Side-chain replacements in a nanobody against a RelE/ParE family toxin

The target was a type II toxin-antitoxin system RelE/ParE family toxin from Rothia nasimurium, possibly a single domain of the protein, and the binder was a 122-residue nanobody. All structures and binding effects here were computed rather than measured, and they may be mistaken.

Target sequence: MSASSWSLIYDKDCIKALKKLDKPTRRRIMDALDWLASSPTPQAHCKALTGEFTGLWRYRIGNYRVILDLDQGELIIIALNAGHRSKIYR

Starting nanobody: QVQLQESGGGLVQAGGSLRLSCAASGTDKIIPLMGWYRQAPGKERELVAGILFDGDTKYADSVKGRFTISRDNAKNTVYLQMNSLKPEDTAVYYCAVPRTYMGLGVADIRYWGQGTQVTVSS

Computed backbone of the complex, before any changes:
């Protein structure tokens, strides 16, 4: 089995954010997250967050950012939130 | 771990209808893509229909116009309404969750349900 591939699931807040975007933008973000999940080391493509967000990661997709929890024990990427760079985090 | 539980299978005459349900448990997160697959005796498991959390769907050509997939995101539950059933629809139907949103191939599936038998008599 290809056990090194990650699974991708979404928090309800991320789903809400994605549903507010136009469909092409939503698909672009989801395609990028699928690509990330196919990487053996998703961390290498993300920025580790600090401070009150320590333990979480940020993934850049054009002008959008997705906040991630990377569960290495289960090989699961949890997409916690998404938004335009000017809204989600500076 | 995600567990999948199918229900609604049975025996039906050609031209009849059945509605399958599948509930996913073991997570409070939204599963982006859920699907129905089927396996007839002596054949390989094949995609019947898939549905994304935003309502986009995909169907096998053999079921288009007769089957409708739907879902309830809050319950992580997917449904398959099967109308105008034919004997060739006879199979074990499986609920499935792929690893990601784009992968609907059998090899892309991470979790399978136990399956529910659908038998369509002539």
């Amino acid at each position: 089995m290809s056990a090194s591939s990650w699974s991708l699931i979404y928090d309800k807040d991320c789903i809400k954010a994605l549903k507010k975007l136009d469909k092409p933008t939503r698909r672009r973000i989801m395609d990028a997250l699928d690509w990330l999940a196919s990487s053996p080391t998703p961390q290498a493509h993300c920025k580790a967050l600090t401070g009150e967000f320590t333990g979480l990661w940020r993934y850049r997709i054009g002008n959008y950012r997705v906040i991630l929890d990377l569960d290495q024990g289960e090989l699961i990427i949890i997409a916690l939130n998404a938004g335009h760079r000017s809204k989600i985090y500076r | 771990q995600v567990q999948l539980q199918e229900s609604g299978g049975g025996l039906v005459q050609a031209g009849g209808s059945l509605r399958l349900s599948c509930a996913a448990s073991g997570t409070d997160k939204i599963i982006p893509l859920m699907g129905w697959y089927r396996q007839a005796p002596g054949k390989e498991r094949e995609l019947v229909a898939g549905i994304l959390f935003d309502g986009d769907t995909k169907y096998a050509d053999s079921v288009k116009g007769r089957f409708t997939i739907s879902r309830d995101n809050a319950k992580n539950t997917v449904y398959l309404q099967m109308n105008s059933l034919k004997p060739e629809d006879t199979a074990v139907y499986y609920c499935a969750v792929p690893r990601t949103y784009m992968g609907l191939g059998v090899a892309d599936i991470r979790y399978w349900g136990q399956g529910t038998q659908v038998t369509v008599s002539s």

Residues are numbered sequentially along each chain, without an antibody numbering scheme. In the starting model, all three binding loops touched the toxin. CDR1 lay along a target strand, with nanobody Ile30 making a backbone hydrogen bond to target Tyr10 and nanobody Lys29 forming a salt bridge with target Asp11. CDR2 faced a helical surface, setting Phe53 against a largely hydrophobic patch and Asp54 and Asp56 against basic side chains. CDR3 reached from the target's Ser5 and Ser7 across to its acidic Asp31 and Asp34.

Each candidate carried one replacement and was compared with the baseline, the best design up to that point.

1. Changing aspartate 56 to leucine in CDR2 gave a predicted loss. The aspartate had formed salt bridges with the target's Lys23 and Arg27, which an uncharged leucine cannot do. The candidate could not be placed confidently on the toxin, so the missing charge pairing was a likely cause rather than a demonstrated one.

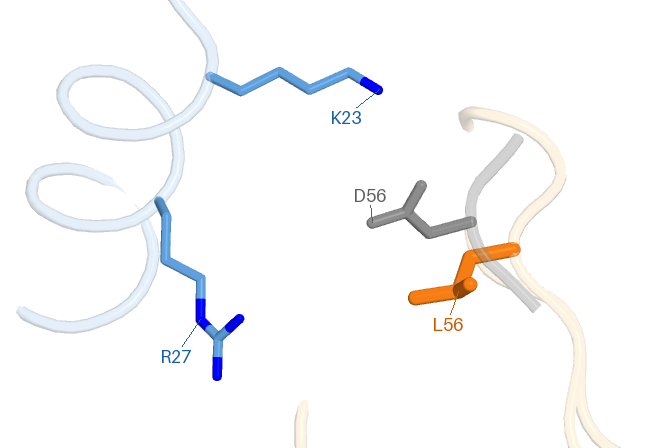
Aspartate 56 to leucine beside target Lys23 and Arg27, with the old side chain in gray, the new one in orange and target residues in blue. The close-ups each come from a single predicted structure, whose polar contacts are dashed; the text goes by what most predictions agree on, which may be fewer bonds.

2. With arginine 99 to isoleucine in CDR3, the candidate came out behind in the prediction. The arginine had rested against target Ser5 and Ser7, while its backbone bonded to that of target Leu8. No reliable binding arrangement emerged, but a short, branched hydrocarbon may have been a poor match for those polar neighbours.

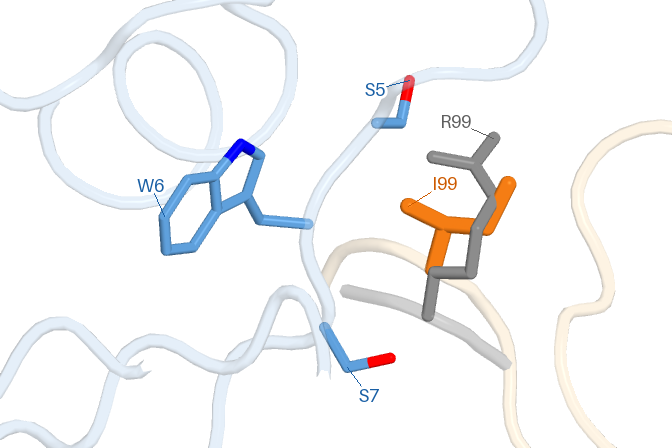
Arginine 99 to isoleucine, with target Ser5, Trp6 and Ser7.

3. Replacing proline 32 with lysine in CDR1 brought a large predicted loss. The proline ring had sat against target Tyr10, and the model was unsure where the altered nanobody belonged. Proline restricts the backbone as well as offering a nonpolar surface, so a flexible, charged lysine may have cost both loop shape and fit.

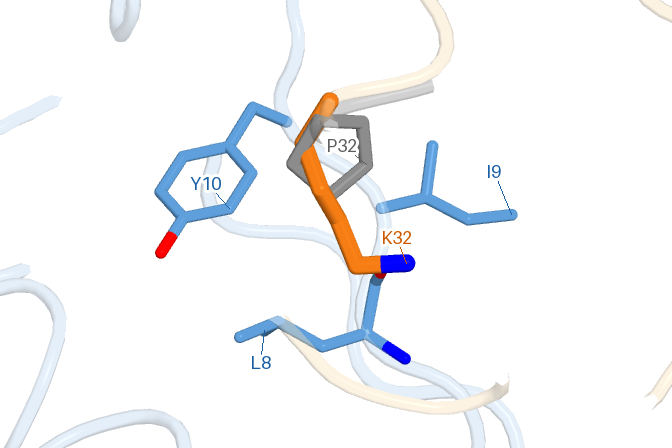
Proline 32 to lysine, with target Leu8, Ile9 and Tyr10.

4. Threonine 27 to glutamine, also in CDR1, fell behind in the prediction. The threonine had only grazed target Ile9, and the glutamine version yielded no trustworthy model of the complex. So faint a contact did not explain the loss.

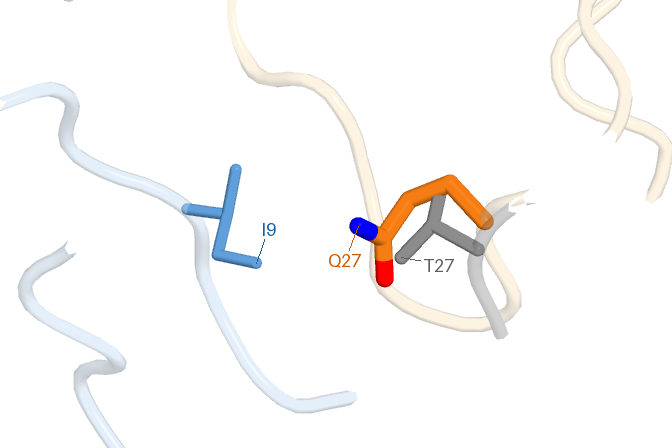
Threonine 27 to glutamine, with target Ile9.

5. The CDR1 replacement leucine 33 to tyrosine produced a large predicted gain. Neither side chain made a consistent contact with the toxin, so the contacts offered no explanation. The larger ring might have supported the nanobody's own loops, though that was conjecture. Tyr33 was carried forward in the new baseline.

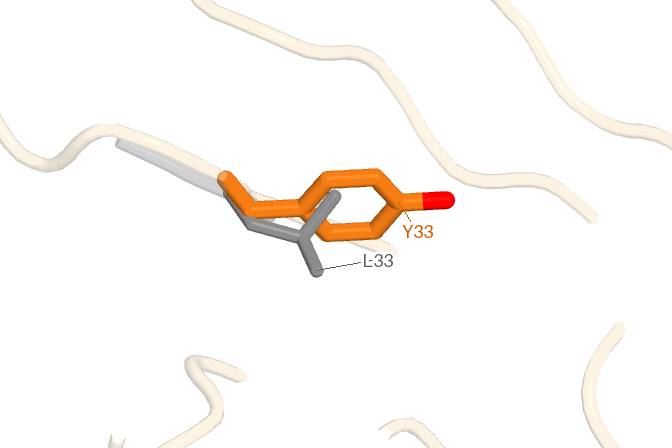
Leucine 33 to tyrosine, with no target residue near enough to be drawn.

6. Changing threonine 100 to tryptophan in CDR3 put the candidate far behind in the prediction. The threonine had nestled against target Asp34, and the tryptophan touched both that residue and target Leu8. Elsewhere, however, nanobody Met102 lost its packing against target Asp34, as did nanobody Lys29 against target Asp11. The bulky ring apparently made its extra contact at the expense of the surrounding fit.

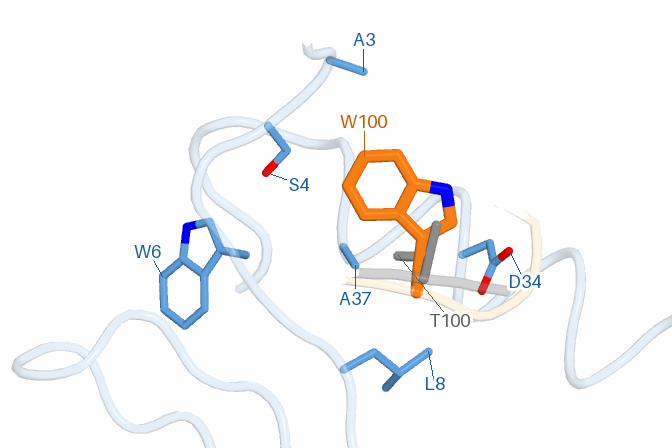
Threonine 100 to tryptophan, with target residues including Trp6, Leu8, Asp34 and Ala37.

7. Phenylalanine 53 to methionine in CDR2 came out ahead in the prediction. The methionine kept the ring's contacts with target Ile15 and Met30, gave up Leu18, Lys19 and Arg26, and reached Tyr10. Nanobody Lys29, Leu52 and Asp54 gained contacts with target Tyr10, Arg27 and Met30, respectively. In exchange, Asp54 lost its salt bridge to target Arg26, and nanobody Arg99 lost its backbone bond to target Leu8. A flexible hydrophobic chain may have let the loop settle better than a rigid ring did. Met53 joined Tyr33 in the baseline.

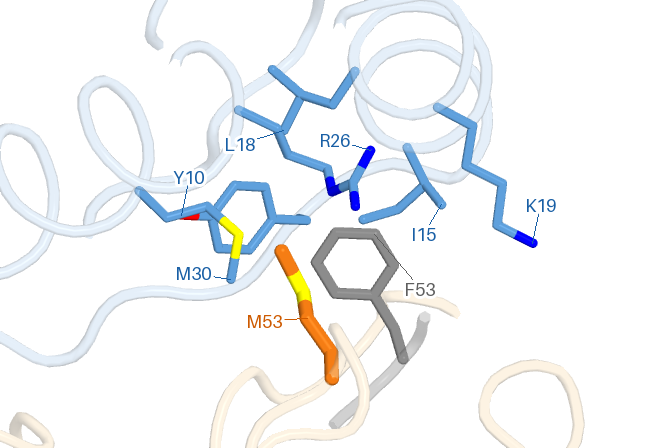
Phenylalanine 53 to methionine, with target Tyr10, Ile15, Leu18, Lys19, Arg26 and Met30.

8. A large predicted loss followed from methionine 102 to lysine in CDR3. The lysine kept the backbone hydrogen bond to target Asp34 and made a salt bridge with target Asp31, but it no longer lay against Asp34 as methionine had. Among other shifts, nanobody Thr100 lost touch with target Ser38, while nanobody Asp54 regained its bridge to target Arg26. The added charge pairs apparently did not make up for the lost packing.

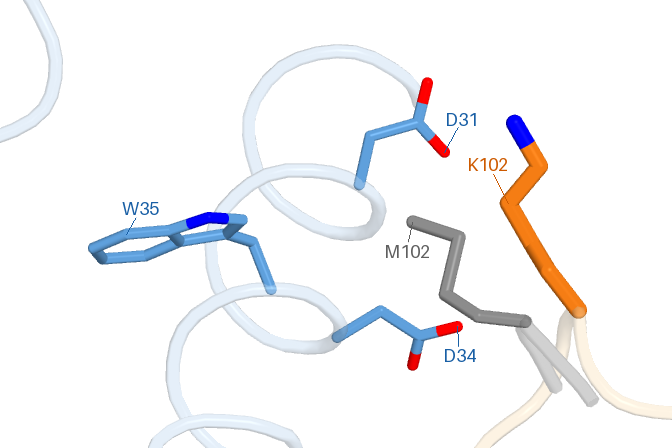
Methionine 102 to lysine, with target Asp31, Asp34 and Trp35.

9. With tyrosine 101 to leucine in CDR3, the candidate ended far behind in the prediction. The tyrosine had hydrogen-bonded to target Asp31 and to the backbone of target Met30 and Asp31, while also bonding to and lying against target Asp34. The leucine version had no dependable placement. Leucine lacks both the ring and the hydroxyl, and so probably could not sustain that network.

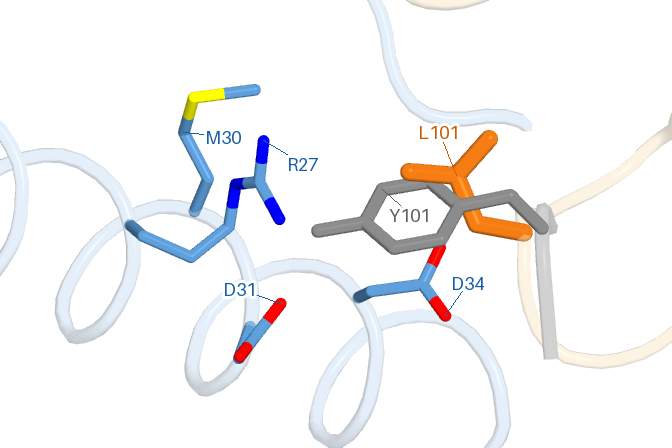
Tyrosine 101 to leucine, with target Arg27, Met30, Asp31 and Asp34.

10. Aspartate 56 to asparagine in CDR2 resulted in a large predicted loss. The salt bridges to target Lys23 and Arg27 disappeared, leaving only a glancing contact with Arg27. Asparagine has nearly the shape of aspartate but no charge, so this result, together with the earlier leucine, suggested that the negative charge itself mattered.

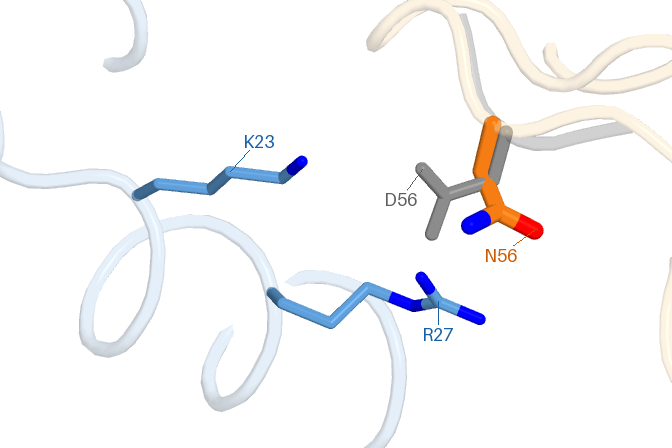
Aspartate 56 to asparagine, with target Lys23 and Arg27.

11. Changing methionine 102 to glycine left the candidate far behind in the prediction. The backbone hydrogen bond to target Asp34 survived, but no side chain remained to lie against that residue. Nanobody Tyr101 also lost its bond to the backbone of target Met30, although nanobody Asp54 recovered its bridge to target Arg26. As with lysine, the backbone bond alone seemed insufficient, and glycine may also have loosened the loop.

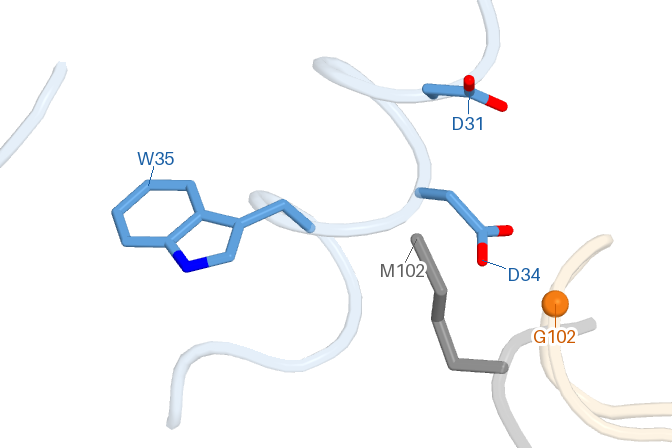
Methionine 102 to glycine, with target Asp31, Asp34 and Trp35.

12. For proline 32 to aspartate in CDR1, the result was a large predicted loss. Proline had touched target Leu8 and Tyr10, whereas aspartate kept only Tyr10 and put a negative charge near target Asp34. Nanobody Leu52 and Thr100 also lost contact with target Arg27 and Ser38, respectively. Repulsion may have contributed, but positively charged lysine had also fared badly here, making the loss of the rigid, nonpolar proline the likelier shared cause.

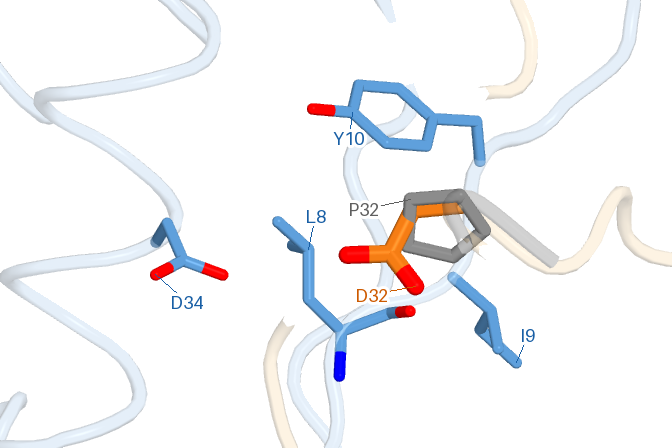
Proline 32 to aspartate, with target Leu8, Ile9, Tyr10 and Asp34.

13. Leucine 52 to phenylalanine in CDR2 came out far behind in the prediction. The leucine had fitted against target Arg27 and Met30, and the model could not settle on an arrangement for its replacement. Both side chains are hydrophobic, so the size or flat shape of the ring was a plausible obstacle.

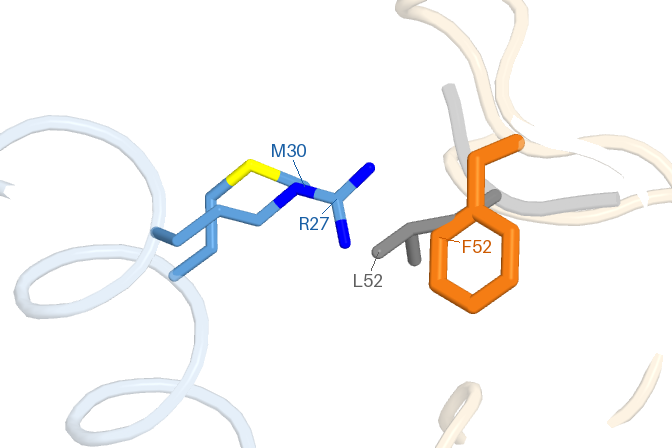
Leucine 52 to phenylalanine, with target Arg27 and Met30.

14. Replacing threonine 100 with valine caused a large predicted loss. In this baseline the threonine sat against target Asp34, Ala37 and Ser38, while the valine complex was too uncertain to interpret. Valine is about the same size but has a methyl in place of the hydroxyl, which suggested that polarity mattered here. The threonine had hydrogen-bonded to target Asp34 in the starting model, though that bond was not a steady feature of later baselines.

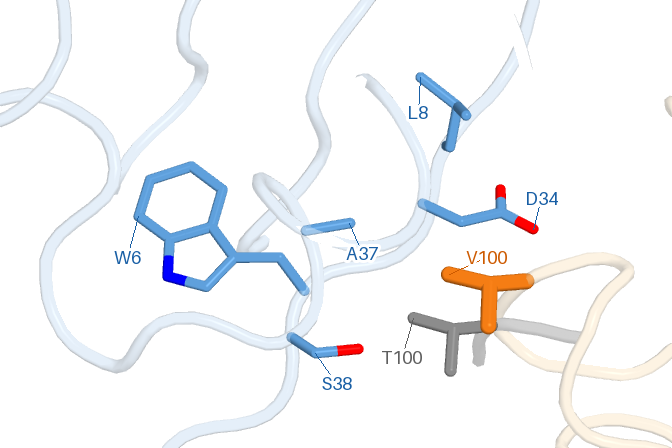
Threonine 100 to valine, with target Trp6, Leu8, Asp34, Ala37 and Ser38.

15. Isoleucine 31 to phenylalanine in CDR1 yielded a predicted gain. Where isoleucine had merely brushed target Ile9, the ring packed against it. Nanobody Arg99 regained its contact with target Ser7 and its backbone bond to target Leu8, and nanobody Arg110 formed a salt bridge with target Glu74. The broader hydrophobic surface may have seated the nanobody better along the strand. Phe31 entered the baseline alongside Tyr33 and Met53.

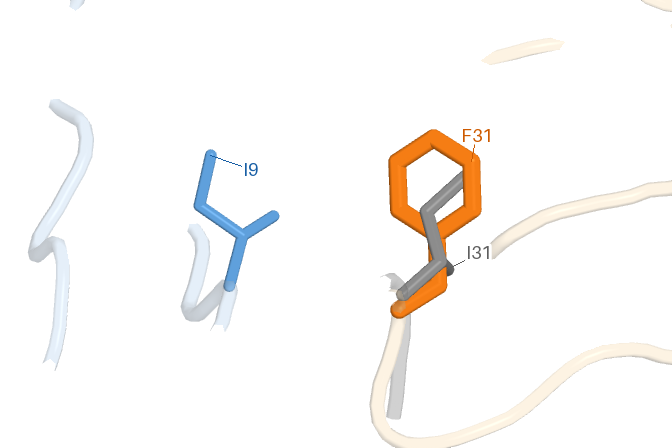
Isoleucine 31 to phenylalanine, with target Ile9.

16. Methionine 102 to arginine came out about level in the prediction. Like methionine in this baseline, arginine lay against target Asp34 and Trp35 and kept the backbone hydrogen bond to Asp34. Lysine and glycine had both lost the packing against Asp34, so preserving it seemed more important than charge. With no clear advantage for arginine, Met102 stayed.

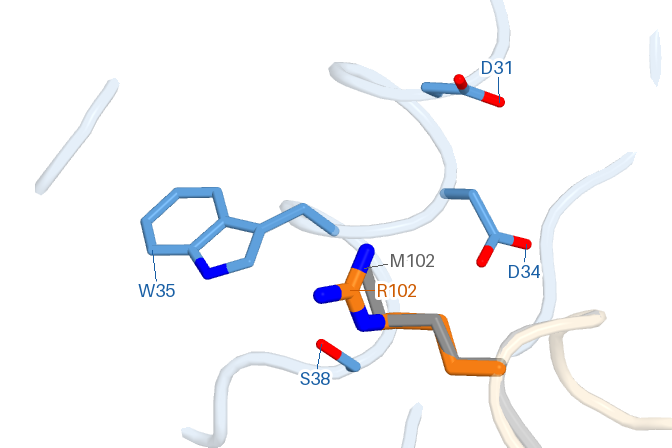
Methionine 102 to arginine, with target Asp31, Asp34, Trp35 and Ser38.

17. With threonine 100 to leucine, the candidate showed a large predicted loss. Leucine touched target Asp34 and Ser38 but lost Ala37. Next door, nanobody Tyr101 gave up its hydrogen bonds to the backbone of target Met30 and Asp31 and rested against Met30 instead. Taken with tryptophan and valine, this suggested that the position needed a side chain both small and polar.

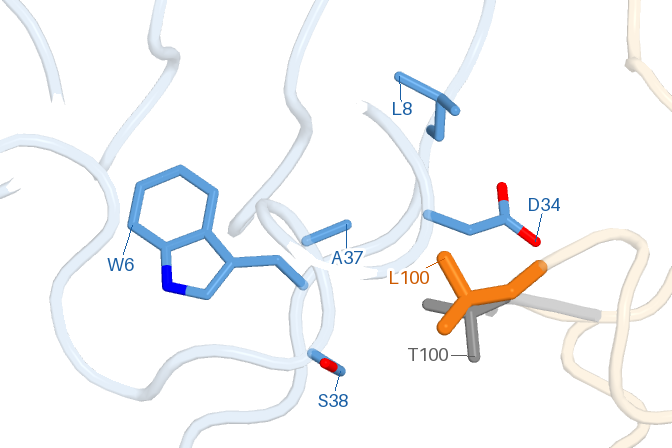
Threonine 100 to leucine, with target Trp6, Leu8, Asp34, Ala37 and Ser38.

18. Changing tyrosine 101 to asparagine put the candidate behind in the prediction. Of the tyrosine's contacts, only the backbone hydrogen bond to target Asp34 remained. Nanobody Met102 lost its own bond to that residue, and nanobody Thr100 slipped away from target Ser38. Neither polar asparagine nor nonpolar leucine had substituted for tyrosine, probably because this site called for both a ring and a far-reaching hydroxyl.

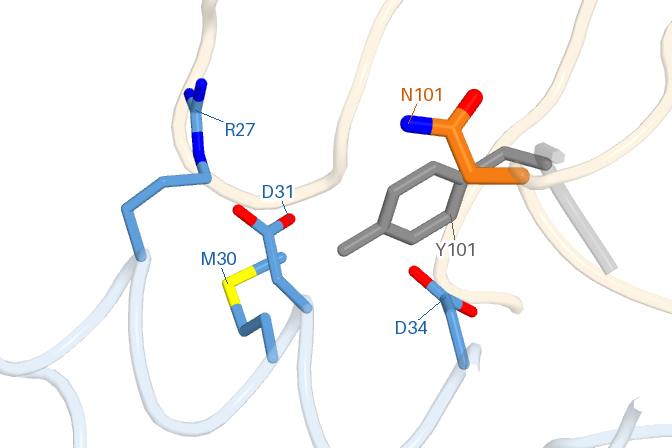
Tyrosine 101 to asparagine, with target Arg27, Met30, Asp31 and Asp34.

The best design was candidate 15, which combined leucine 33 to tyrosine, phenylalanine 53 to methionine and isoleucine 31 to phenylalanine. It came out far ahead of the starting nanobody in the prediction, and its interface was modelled with confidence.

Final nanobody: QVQLQESGGGLVQAGGSLRLSCAASGTDKIFPYMGWYRQAPGKERELVAGILMDGDTKYADSVKGRFTISRDNAKNTVYLQMNSLKPEDTAVYYCAVPRTYMGLGVADIRYWGQGTQVTVSS

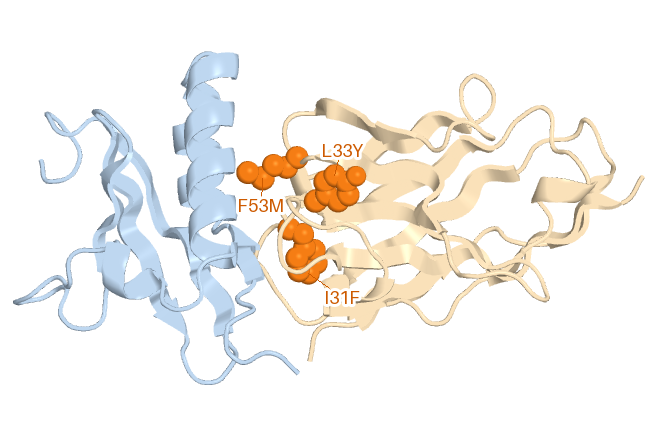
The whole final complex, with the target in pale blue, the nanobody in pale orange and the side chains that differ from the start as orange spheres.

Along the target's strand, the predictions favored an aromatic ring at nanobody position 31 against target Ile9, and proline at 32 against target Leu8 and Tyr10. Nanobody Arg99 was preferred to isoleucine beside the target's serines. Nanobody Lys29, Ile30 and Arg110 also held this region in the model, though they were never varied. Tyrosine at 33 and threonine at 27 were favored for reasons the contacts did not reveal.

On the helical surface, the predictions favored nonaromatic hydrophobic side chains at nanobody positions 52 and 53, leucine and methionine, around target Met30, and a negative charge at 56 facing target Lys23 and Arg27. Around target Asp31 and Asp34, they favored a small, polar threonine at nanobody position 100, a hydrogen-bonding tyrosine at 101, and methionine or arginine at 102, lying against target Asp34 and Trp35.

The changes to avoid, on these predictions, were neutralizing nanobody Asp56, swapping Pro32 for a charged residue, putting phenylalanine at 52, making position 100 bulky or hydrophobic, and removing Tyr101. At 102, the predictions weighed against giving up close packing, even in return for a new salt bridge.